# Antibody Fv variants against a putative pre-16S rRNA nuclease

Target, the putative pre-16S rRNA nuclease of Edwardsiella ictaluri: MNPRTILAFDFGTRSIGCAIGQELTGSARPLQSFKANDGVPDWQQIEKVLREWQPDLVVVGLPLNMDGSEQPLTQQARKFANRLHGRFGVQIALQDERLSTVEARAHLFAGGGYRALEKGRVDAASAALILESWFENQYR

Starting Fv: VH: EVQLVQSGAEVKKPGSSVKVSCKASGYTFTKYYIHWVRQAPGQGLEWIGEIFTDVPFLKYNQKFKDRATLTVDKSTSTAYMELSSLRSEDTAVYYCARDDFRTLLYYFDVWGQGTLVTVSS VL: DIQMTQSPSSVSASVGDRVTITCKASQSIKNALAWYQQKPGKSPKLLIYKGNNLYSGVPSRFSDSGSGTDFTLTISSLQPEDFATYFCQQMLSLPLTFGGGTKVEIK

Modelled complex:
């Protein structure tokens, strides 16, 4: 019906990347990263982003081992997603993010001689790749 | 008030490179993508690529992927497009343009004035 | 890549005339189309985006119709300042692609 606006997170225990995208084009934009203390962000900053963009869906990357098995980070990502739903009432989807951080770095460096890679900025780019992967999966 | 101001015209020899600058003012540079589009004489517009200005997250038209390099300098609110291995068919006016932040859609509400790049032997 | 075909390549018209420009996509782009005006020696100027949404400051004599593959820009009553080249652009997918342009000449 109407194309949705979708927010995505790349969860990490020290930093959580965030991106926004539009279903019509299947493309995403990095927004920012949030500092996290053992996977806990400043929830007021998360709320501000949710109010600004009013997404119809929130995608959270699911950090699996390369063989598809779970790791401790996987459960922390699920907990983060559950907290988003519980605190803000947002609809949640999970996206397999295997190789997303490596792919984000390759994507950034493929553009040539820029030097803007800070850890937090890589996380936001990774969130954008997670969201674009989500869009590709929805159109199969 | 919102402006994109580009560097001046350039004359280049085949096989060389050119780097065009695009300085933004009047808005929050790091909130928007910058796109590069060219227009050969008597021809239509051709999209080269896009770059996010806060984090270098970018995509290229496959036609230019091996020769074009998009970069930004956040401290000066300036985007750059470098095109290498120039040929006579690269003679064109090169534009930078900004997409609409609020809609997340690929249309360009602000354009630079254009930079003529002439490639001749 | 989505190819955009624009016609006619040029049109001669008098002030006050209704001018129609067509744009055809090689596959459905839904309503993901933009129109631009370009005067000689100037950069393109956005007129219309995503269906019939007029950009700020664009006169109401400009309108868009169509969806899917076939689109039409209409200038309901041509003014002296409207003689220019007009381009359509699909905004559905990368690479972004443009029509070849239509030159509107006052005559």
């Amino acid at each position: 019906m109407n194309p949705r606006t979708i927010l995505a997170f790349d969860f990490g225990t020290r930093s959580i990347g965030c991106a926004i995208g539009q279903e019509l084009t299947g493309s995403a934009r990095p927004l920012q990263s949030f500092k996290a203390n053992d996977g806990v962000p400043d929830w007021q900053q998360i709320e501000k982003v949710l109010r600004e963009w009013q997404p119809d869906l929130v995608v959270v990357g699911l950090p699996l081992n390369m063989d598809g098995s779970e790791q401790p980070l996987t459960q922390q990502a699920r907990k983060f997603a559950n907290r988003l739903h519980g605190r803000f009432g947002v609809q949640i989807a999970l996206q397999d993010e295997r190789l997303s951080t490596v792919e984000a770095r390759a994507h950034l460096f493929a553009g040539g001689g820029y030097r803007a890679l800070e850890k937090g900025r890589v996380d936001a780019a990774s969130a954008a790749l997670i969201l674009e992967s989500w869009f590709e999966n929805q159109y199969r | 008030e919102v402006q994109l101001v580009q560097s001046g015209a350039e004359v280049k020899k085949p096989g060389s490179s050119v780097k065009v600058s695009c300085k933004a003012s009047g808005y929050t540079f790091t909130k928007y993508y910058i796109h590069w589009v060219r227009q050969a004489p008597g021809q239509g517009l051709e999209w080269i690529g896009e770059i996010f200005t806060d984090v270098p997250f970018l995509k290229y038209n496959q036609k230019f992927k091996d020769r074009a390099t998009l970069t930004v300098d956040k401290s000066t609110s300036t985007a750059y497009m470098e095109l290498s291995s120039l040929r006579s068919e690269d003679t064109a006016v090169y534009y930078c343009a900004r997409d609409d932040f609020r809609t997340l859609l690929y249309y360009f509400d602000v354009w630079g004035q254009g930079t003529l790049v002439t490639v001749s032997s | 890549d989505i190819q955009m075909t624009q016609s006619p390549s040029s049109v001669s018209a008098s002030v006050g005339d209704r001018v129609t420009i067509t744009c055809k996509a090689s596959q459905s782009i839904k309503n993901a189309l933009a129109w631009y005006q370009q005067k000689p020696g100037k950069s393109p100027k956005l007129l219309i985006y995503k269906g019939n949404n007029l950009y700020s400051g664009v006169p109401s004599r400009f309108s868009d119709s169509g969806s899917g593959t076939d689109f039409t820009l209409t200038i309901s009553s041509l003014q002296p300042e409207d003689f220019a080249t007009y381009f359509c652009q699909q905004m559905l997918s990368l690479p972004l692609t443009f029509g070849g342009g239509t030159k509107v000449e006052i005559k």

Residues are numbered sequentially along each chain. Antibody residues carry VH or VL, and those without a chain label belong to the target. In the starting model, CDR-H3 lay across the target's strand residues I20 to Q22 and S27 to R29, and reached W53 on a helix. CDR-H2 covered P30, a nonpolar helical patch around L108, A128 and L129, and the charged residues R121 and E132. VL met the target loop at L24.

All structures and effects on binding came from computation, and none was measured. Each round was compared with the reference, the best design up to that point.

Round 1. VH D54N and VH L58I were introduced into the starting Fv. The aspartate had formed a salt bridge with target R121, while the leucine had rested against G111 and Y114 and hydrogen-bonded through its backbone to H107. The pair probably underperformed in silico and was not kept. The uncharged asparagine only grazed L31 and R121, and the isoleucine retained just G111. These losses may have outweighed a new salt bridge between VH E50 and R29.

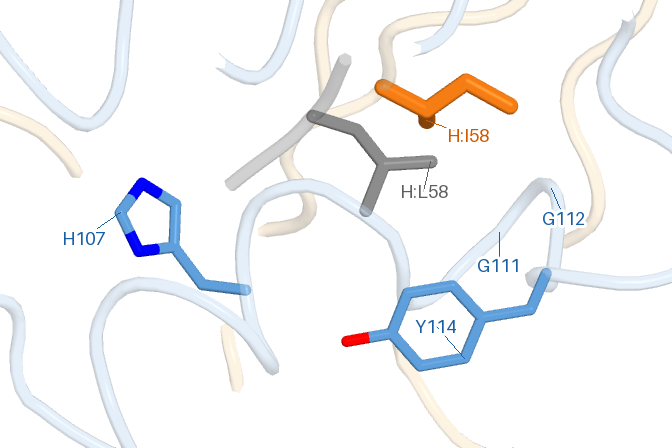
VH L58I beside target H107, G111 and Y114, with the old side chain in gray, the new one in orange and target residues in blue. Here and below, any dashes link polar atoms that lie close in one sampled model; the discussion ignores those that don't recur across predictions.

Round 2. VH F52L and VH V55E altered CDR-H2 residues that had touched target P30 and R121, respectively, and VL A32F enlarged a CDR-L1 residue lying against L24. The combination was predicted to be strongly deleterious. The Fv could not be placed reliably on the target, so contacts could not show which mutation was responsible.

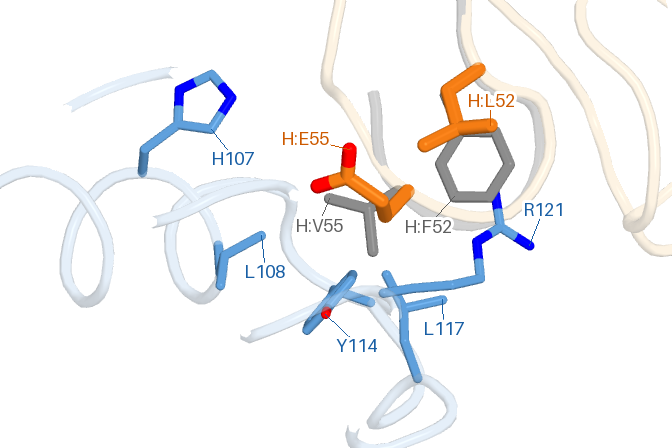
VH V55E and VH F52L near target L108, Y114 and R121, with the previous Fv superimposed on the new pose.

Round 3. VH L58I was tested alone, replacing the leucine that had contacted target H107, G111 and Y114. It was predicted to be neutral, and the reference stood. The isoleucine lay against G112 instead, and VH Y60 gained a hydrogen bond to that glycine's backbone. This pointed tentatively to VH D54N, or the pairing, as the cost in round 1.

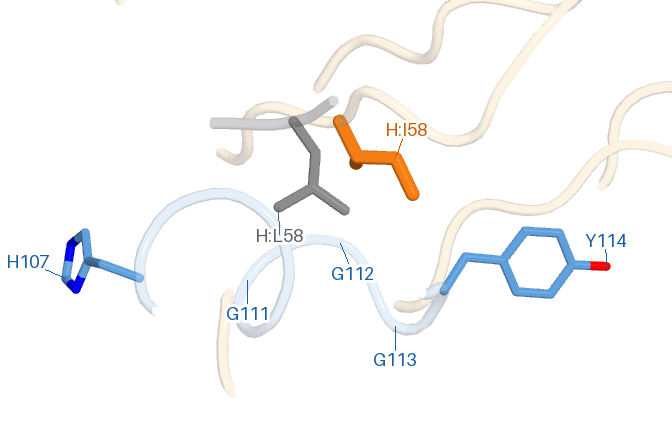
VH L58I with target H107 and G111 to Y114.

Round 4. VH F57L, VH K59N and VL K30V were combined. The phenylalanine had sat among target P30, H107, L108, A128 and L129, VH K59 had paired with E132, and VL K30 had brushed L24. This variant underperformed by a wide margin in silico and gave no dependable pose. Shrinking a well-surrounded aromatic group and removing a salt bridge were both plausible causes, but could not be separated.

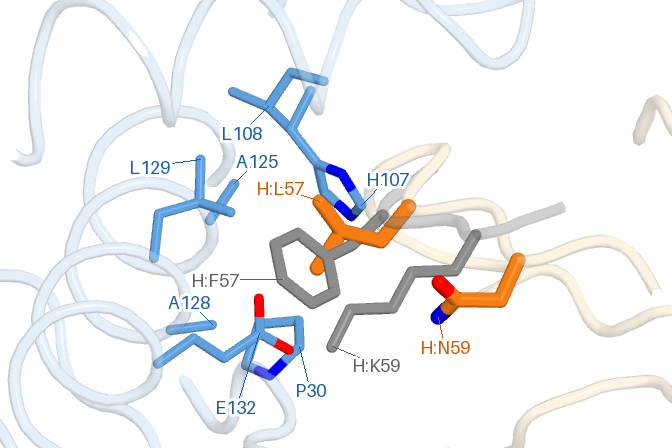
VH F57L and VH K59N with target P30, L108, A128, L129 and E132.

Round 5. VH D54H replaced the salt-bridge partner of target R121, and VH L104M replaced the CDR-H3 leucine nestled against I20, G21, Q22, R29 and W53. The predicted effect was strongly deleterious. No trustworthy model of the complex emerged. Flexible methionine may have filled the strand surface less well than branched leucine, though the histidine could also have been responsible.

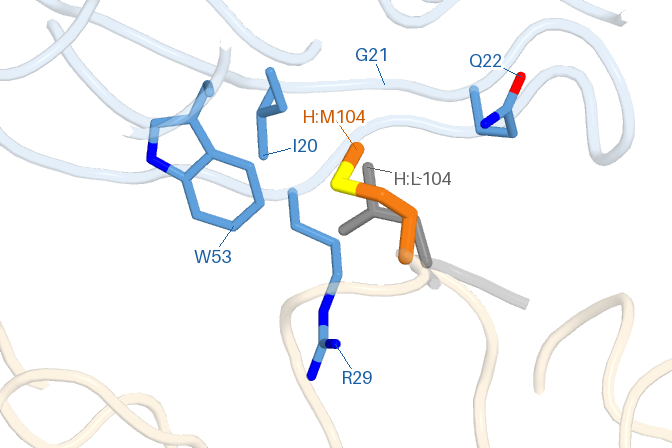
VH L104M among target I20, G21, Q22, R29 and W53.

Round 6. VH Y106R was paired with VL A32L. The CDR-H3 tyrosine had lain against target T25 and S27, hydrogen-bonding to the latter, and the alanine had touched L24. The pair outperformed the starting Fv in silico and became the reference. Arginine kept the bond to S27, despite sitting near the like charge of R29. VL L32 contacted L24, and VL K30 now lay against L24 too and bonded to its backbone. Fuller coverage of this nonpolar loop residue may have helped, but neither mutation was tested alone.

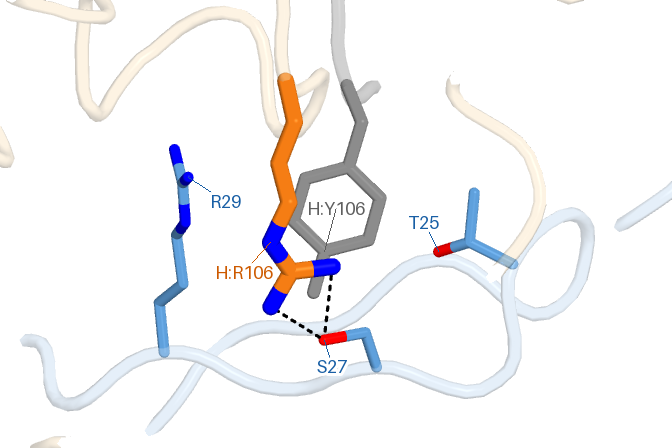
VH Y106R beside target T25, S27 and R29.

Round 7. VH V55Y and VH L58Q changed CDR-H2 residues that had rested on target R121 and G111, respectively. Together they were predicted to be slightly deleterious. In a shifted pose, the tyrosine reached L31, Q32 and R121 and bonded to the G120 backbone, while the glutamine only skimmed R115 and A116. VH F52, VH D54 and VH P56 lost interactions with P30, R121 and L117, respectively, which perhaps offset what the larger ring gained.

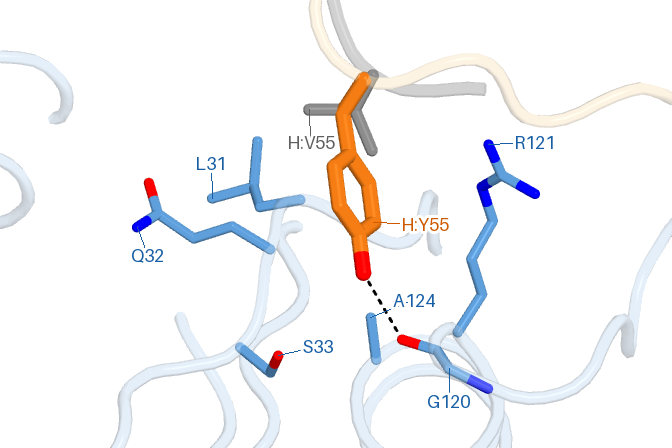
VH V55Y near target L31, Q32, G120 and R121, with the previous Fv superimposed on the new pose.

Round 8. VH F101Y added a hydroxyl to a CDR-H3 residue that had contacted target R29, P30, L31 and W53 and bonded to R29 through its backbone. It performed about as well as the reference in silico and was not adopted. Tyrosine still touched R29, L31 and W53, suggesting that the site had room for the hydroxyl but little use for it.

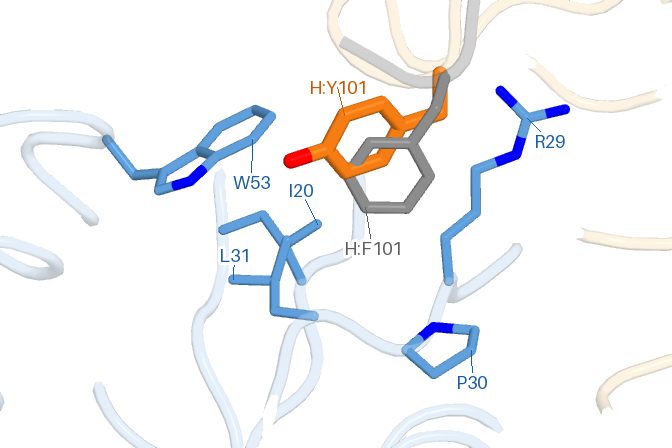
VH F101Y with target R29, P30, L31 and W53.

Round 9. VH F52N, VH L58I and VH F101I were made together. The first position had touched target P30, the second G111, and the third R29 to L31 and W53. The set was predicted to be neutral, leaving the reference unchanged. The Fv shifted, with VH N52 bonding to the P30 backbone, VH I101 resting on W53 and VH I58 making only glancing contact. Neither aromatic ring appeared essential, possibly because new hydrogen bonds made up for lost packing.

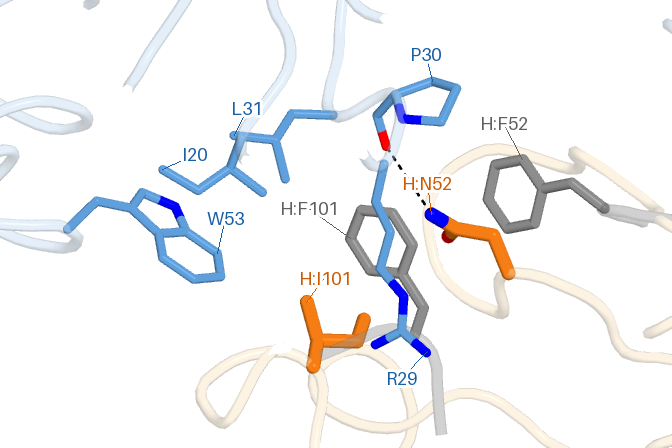
VH F101I and VH F52N with target R29, P30, L31 and W53.

Round 10. VH R102P replaced a CDR-H3 arginine that had formed a salt bridge with target E52. The mutant underperformed in silico. Proline scarcely reached W53, and neighbouring VH F101 no longer packed against R29. Loss of the positive charge may have mattered, but proline also restricts the backbone and could have disturbed the loop's shape.

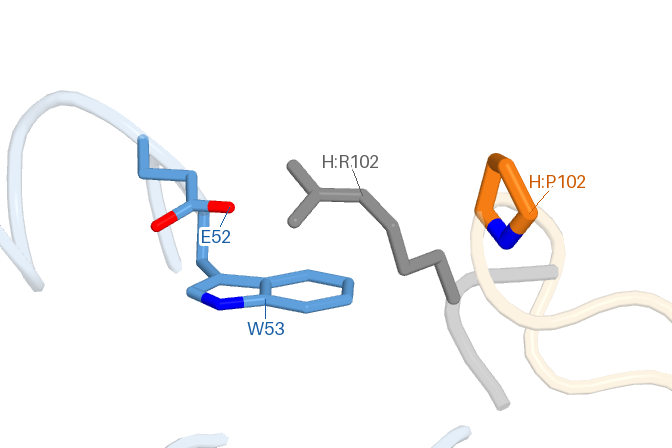
VH R102P beside target E52 and W53.

Round 11. VH D54N was combined with VH R106K. The aspartate had paired with target R121, and the arginine had bonded to S27 close to R29. The predicted effect was neutral, and neither mutation was kept. Both new side chains made only marginal contact, while VH Y33 gained a bond to the A28 backbone and VH P56 settled against R121. The R121 salt bridge and the S27 bond therefore seemed replaceable in this background.

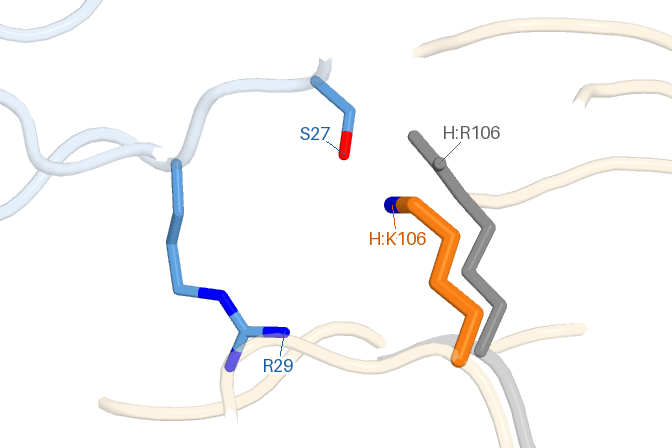
VH R106K beside target S27 and R29.

Round 12. VH L58I and VH F101Y were joined by VL K30G. The leucine had touched target G111, the phenylalanine R29 to L31 and W53, and the lysine had both packed against and bonded to L24. The variant roughly matched the reference in silico and was set aside. VH I58 kept G111, and VH Y101 kept L31 and the backbone bond to R29, but the glycine had no stable contact. New VH framework contacts with G111 to G113 may have compensated.

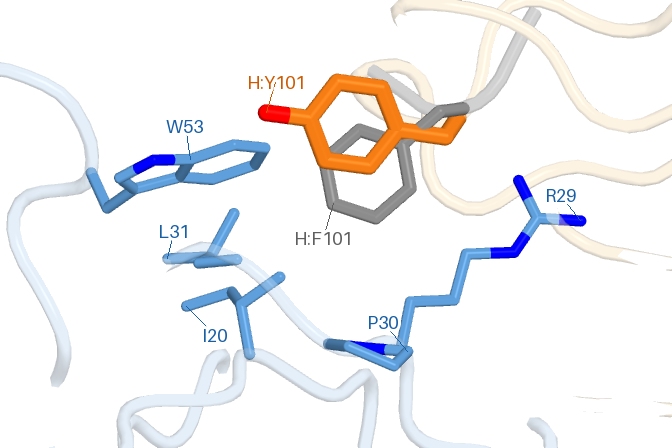
VH F101Y near target I20, R29, L31 and W53.

Round 13. VH F101I was made alone, removing the ring that had spanned target R29, P30, L31 and W53. It was predicted to be slightly beneficial and was carried forward. Isoleucine contacted only W53, and the pose moved. Salt bridges formed from VH K31 to E52 and from VH E50 to R29, while that from VH D54 to R121 disappeared. The smaller side chain may have let the Fv settle into a marginally more favorable position.

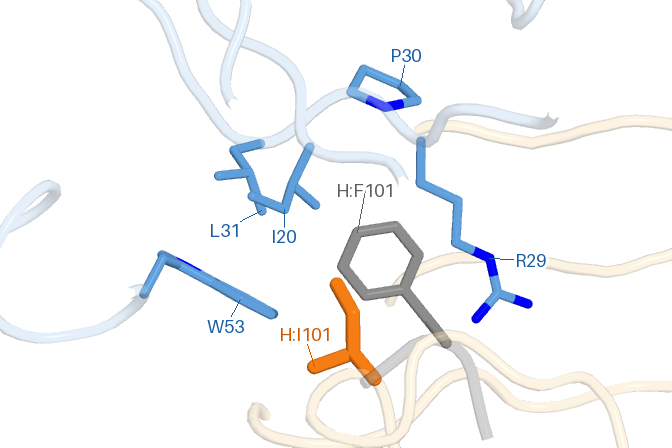
VH F101I with target R29, P30, L31 and W53.

Round 14. VH R102K and VH R106I both altered CDR-H3. In the new reference, VH R102 had only grazed target W53, whereas VH R106 had lain against R29 and bonded to Y114. The pair was predicted to be deleterious. The lysine remained at the fringe of W53, and the isoleucine hardly met R29 and offered no bond to Y114. Losing the long, charged side chain at VH 106 seemed the likelier cause, although it was not isolated.

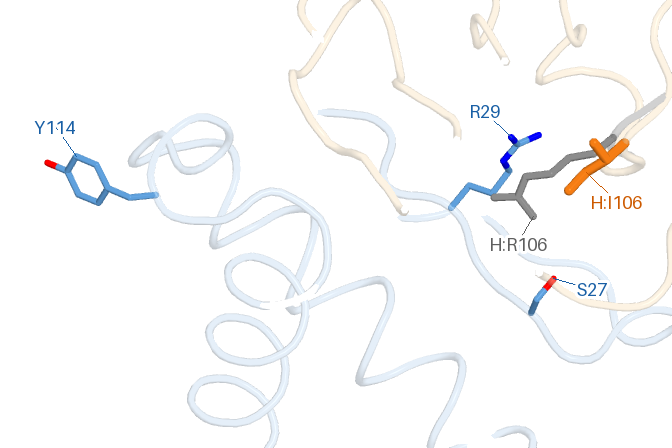
VH R106I with target S27, R29 and Y114.

Round 15. VH F52N, VH L58I and VH R102K were combined. The phenylalanine had brushed target P30 and L31, the leucine had contacted R115 and L117 with a backbone bond to R115, and the arginine had grazed W53. This variant outperformed the reference in silico and replaced it. In a shifted pose, VH I58 met G113 and VH K102 lay against W53, while VH N52 only skimmed P30. VH K59 paired with E132 and the VH I101 backbone bonded to R29, as the salt bridges gained in round 13 were lost. The benefit may have come from this overall reseating, and no single mutation could be credited.

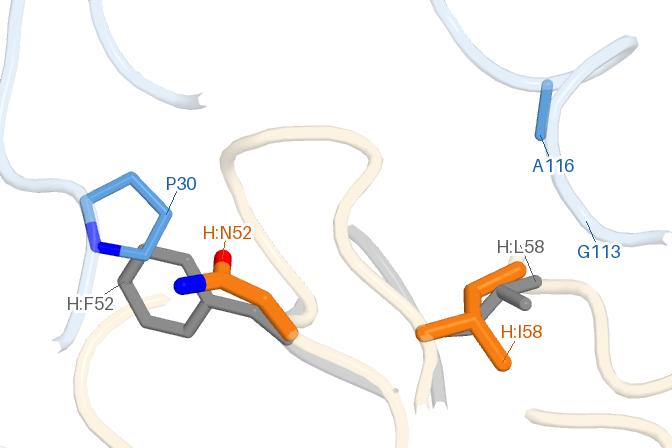
VH L58I and VH F52N near target P30, G113 and A116, with the previous Fv superimposed on the new pose.

Round 16. VH V55P, VH R106N and VL K30W were introduced together. The valine had touched target P30 and R121, the arginine had bonded to S27, and the lysine had bonded to the L24 backbone. The set was predicted to be strongly deleterious. Proline kept the valine's partners and tryptophan lay against L24, but asparagine merely brushed T25. R29 lost its salt bridge to VH D99 and its bond to VH I101, and new backbone bonds from VH T30 and VH K31 may have been poor substitutes.

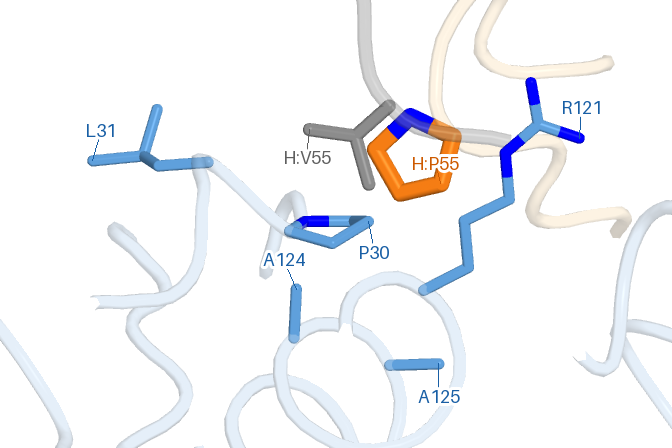
VH V55P with target P30, L31, R121 and A125.

Round 17. VH K102F and VH R106L exchanged basic CDR-H3 residues for hydrophobic ones. The lysine had rested on target W53, and the arginine had bonded to S27. In silico, the variant underperformed severely. Phenylalanine contacted E52 and W53, but leucine hardly reached R29, VH I101 lost its bond to R29, and VH L104 left Q22. The loop may have needed its positive charges, and a nonpolar ring was probably a poor partner for acidic E52.

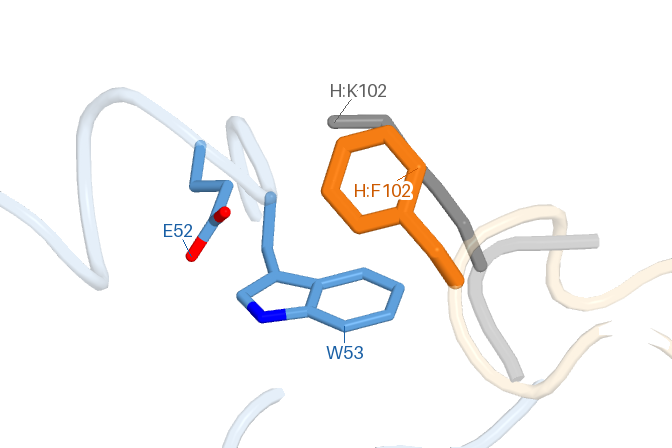
VH K102F beside target E52 and W53.

Round 18. VH P56V replaced the CDR-H2 proline that had lain against target L117 and R121. The mutation was predicted to be neutral and was not kept. Valine met A116 and G120 instead, and nearby VH residues gained hydrogen bonds to P30, H107 and G111. Either small nonpolar residue apparently suited this position.

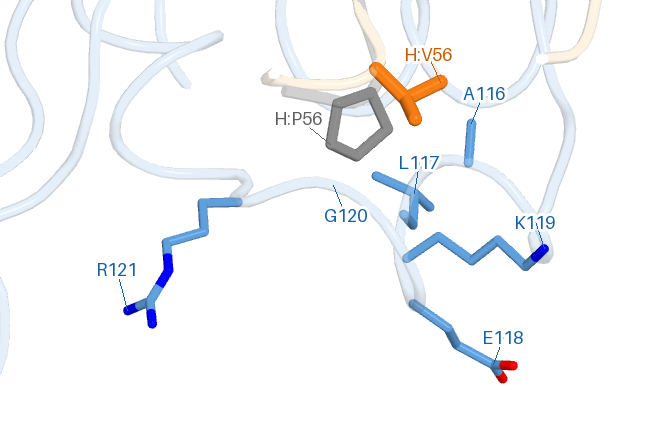
VH P56V with target A116, L117, G120 and R121.

The best design overall was the reference established in round 15: VH: EVQLVQSGAEVKKPGSSVKVSCKASGYTFTKYYIHWVRQAPGQGLEWIGEINTDVPFIKYNQKFKDRATLTVDKSTSTAYMELSSLRSEDTAVYYCARDDIKTLLRYFDVWGQGTLVTVSS VL: DIQMTQSPSSVSASVGDRVTITCKASQSIKNLLAWYQQKPGKSPKLLIYKGNNLYSGVPSRFSDSGSGTDFTLTISSLQPEDFATYFCQQMLSLPLTFGGGTKVEIK

It carried VH F52N, VH L58I, VH F101I, VH R102K, VH Y106R and VL A32L. It far outperformed the starting Fv in silico, and its interface was modelled with confidence.

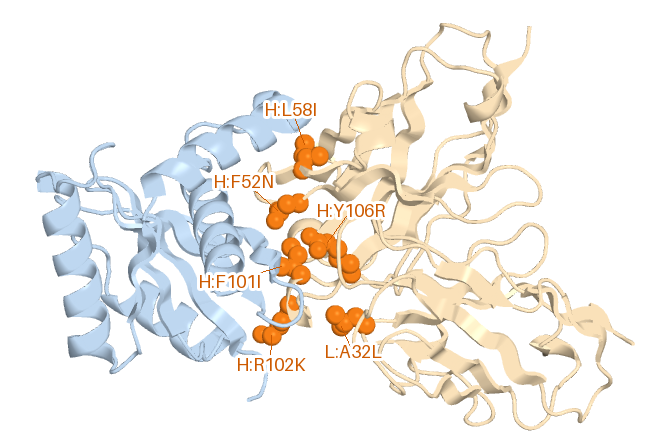
The final complex, with the target in pale blue, the Fv in pale orange and side chains that differ from the start as orange spheres.

The predictions favored a binder with hydrophobic anchors flanked by charge pairs. Aromatic VH F57 sat among target P30, L108, A125, A128 and L129, and branched VH L104 covered I20 to Q22 and W53. Acidic VH D99 paired with R29, and basic VH K59 with E132. These roles were inferred from modelled contacts and combined mutations, since none of these positions was varied alone. The salt bridge from VH D54 to R121 was also present, but several variants lost it without a predicted penalty.

Around the anchors, the favored designs had leucine at VL 32 against target L24, isoleucine at VH 101 by a small margin over phenylalanine, and arginine or lysine at VH 102 and VH 106. A basic residue suited VH 106 despite the nearby R29. There was latitude for phenylalanine or asparagine at VH 52, proline or valine at VH 56, and leucine or isoleucine at VH 58.

The clearest single change to avoid was proline at VH 102. The predictions also went against every combination that put isoleucine, leucine or asparagine at VH 106, replaced the compact VH V55, or altered either hydrophobic anchor.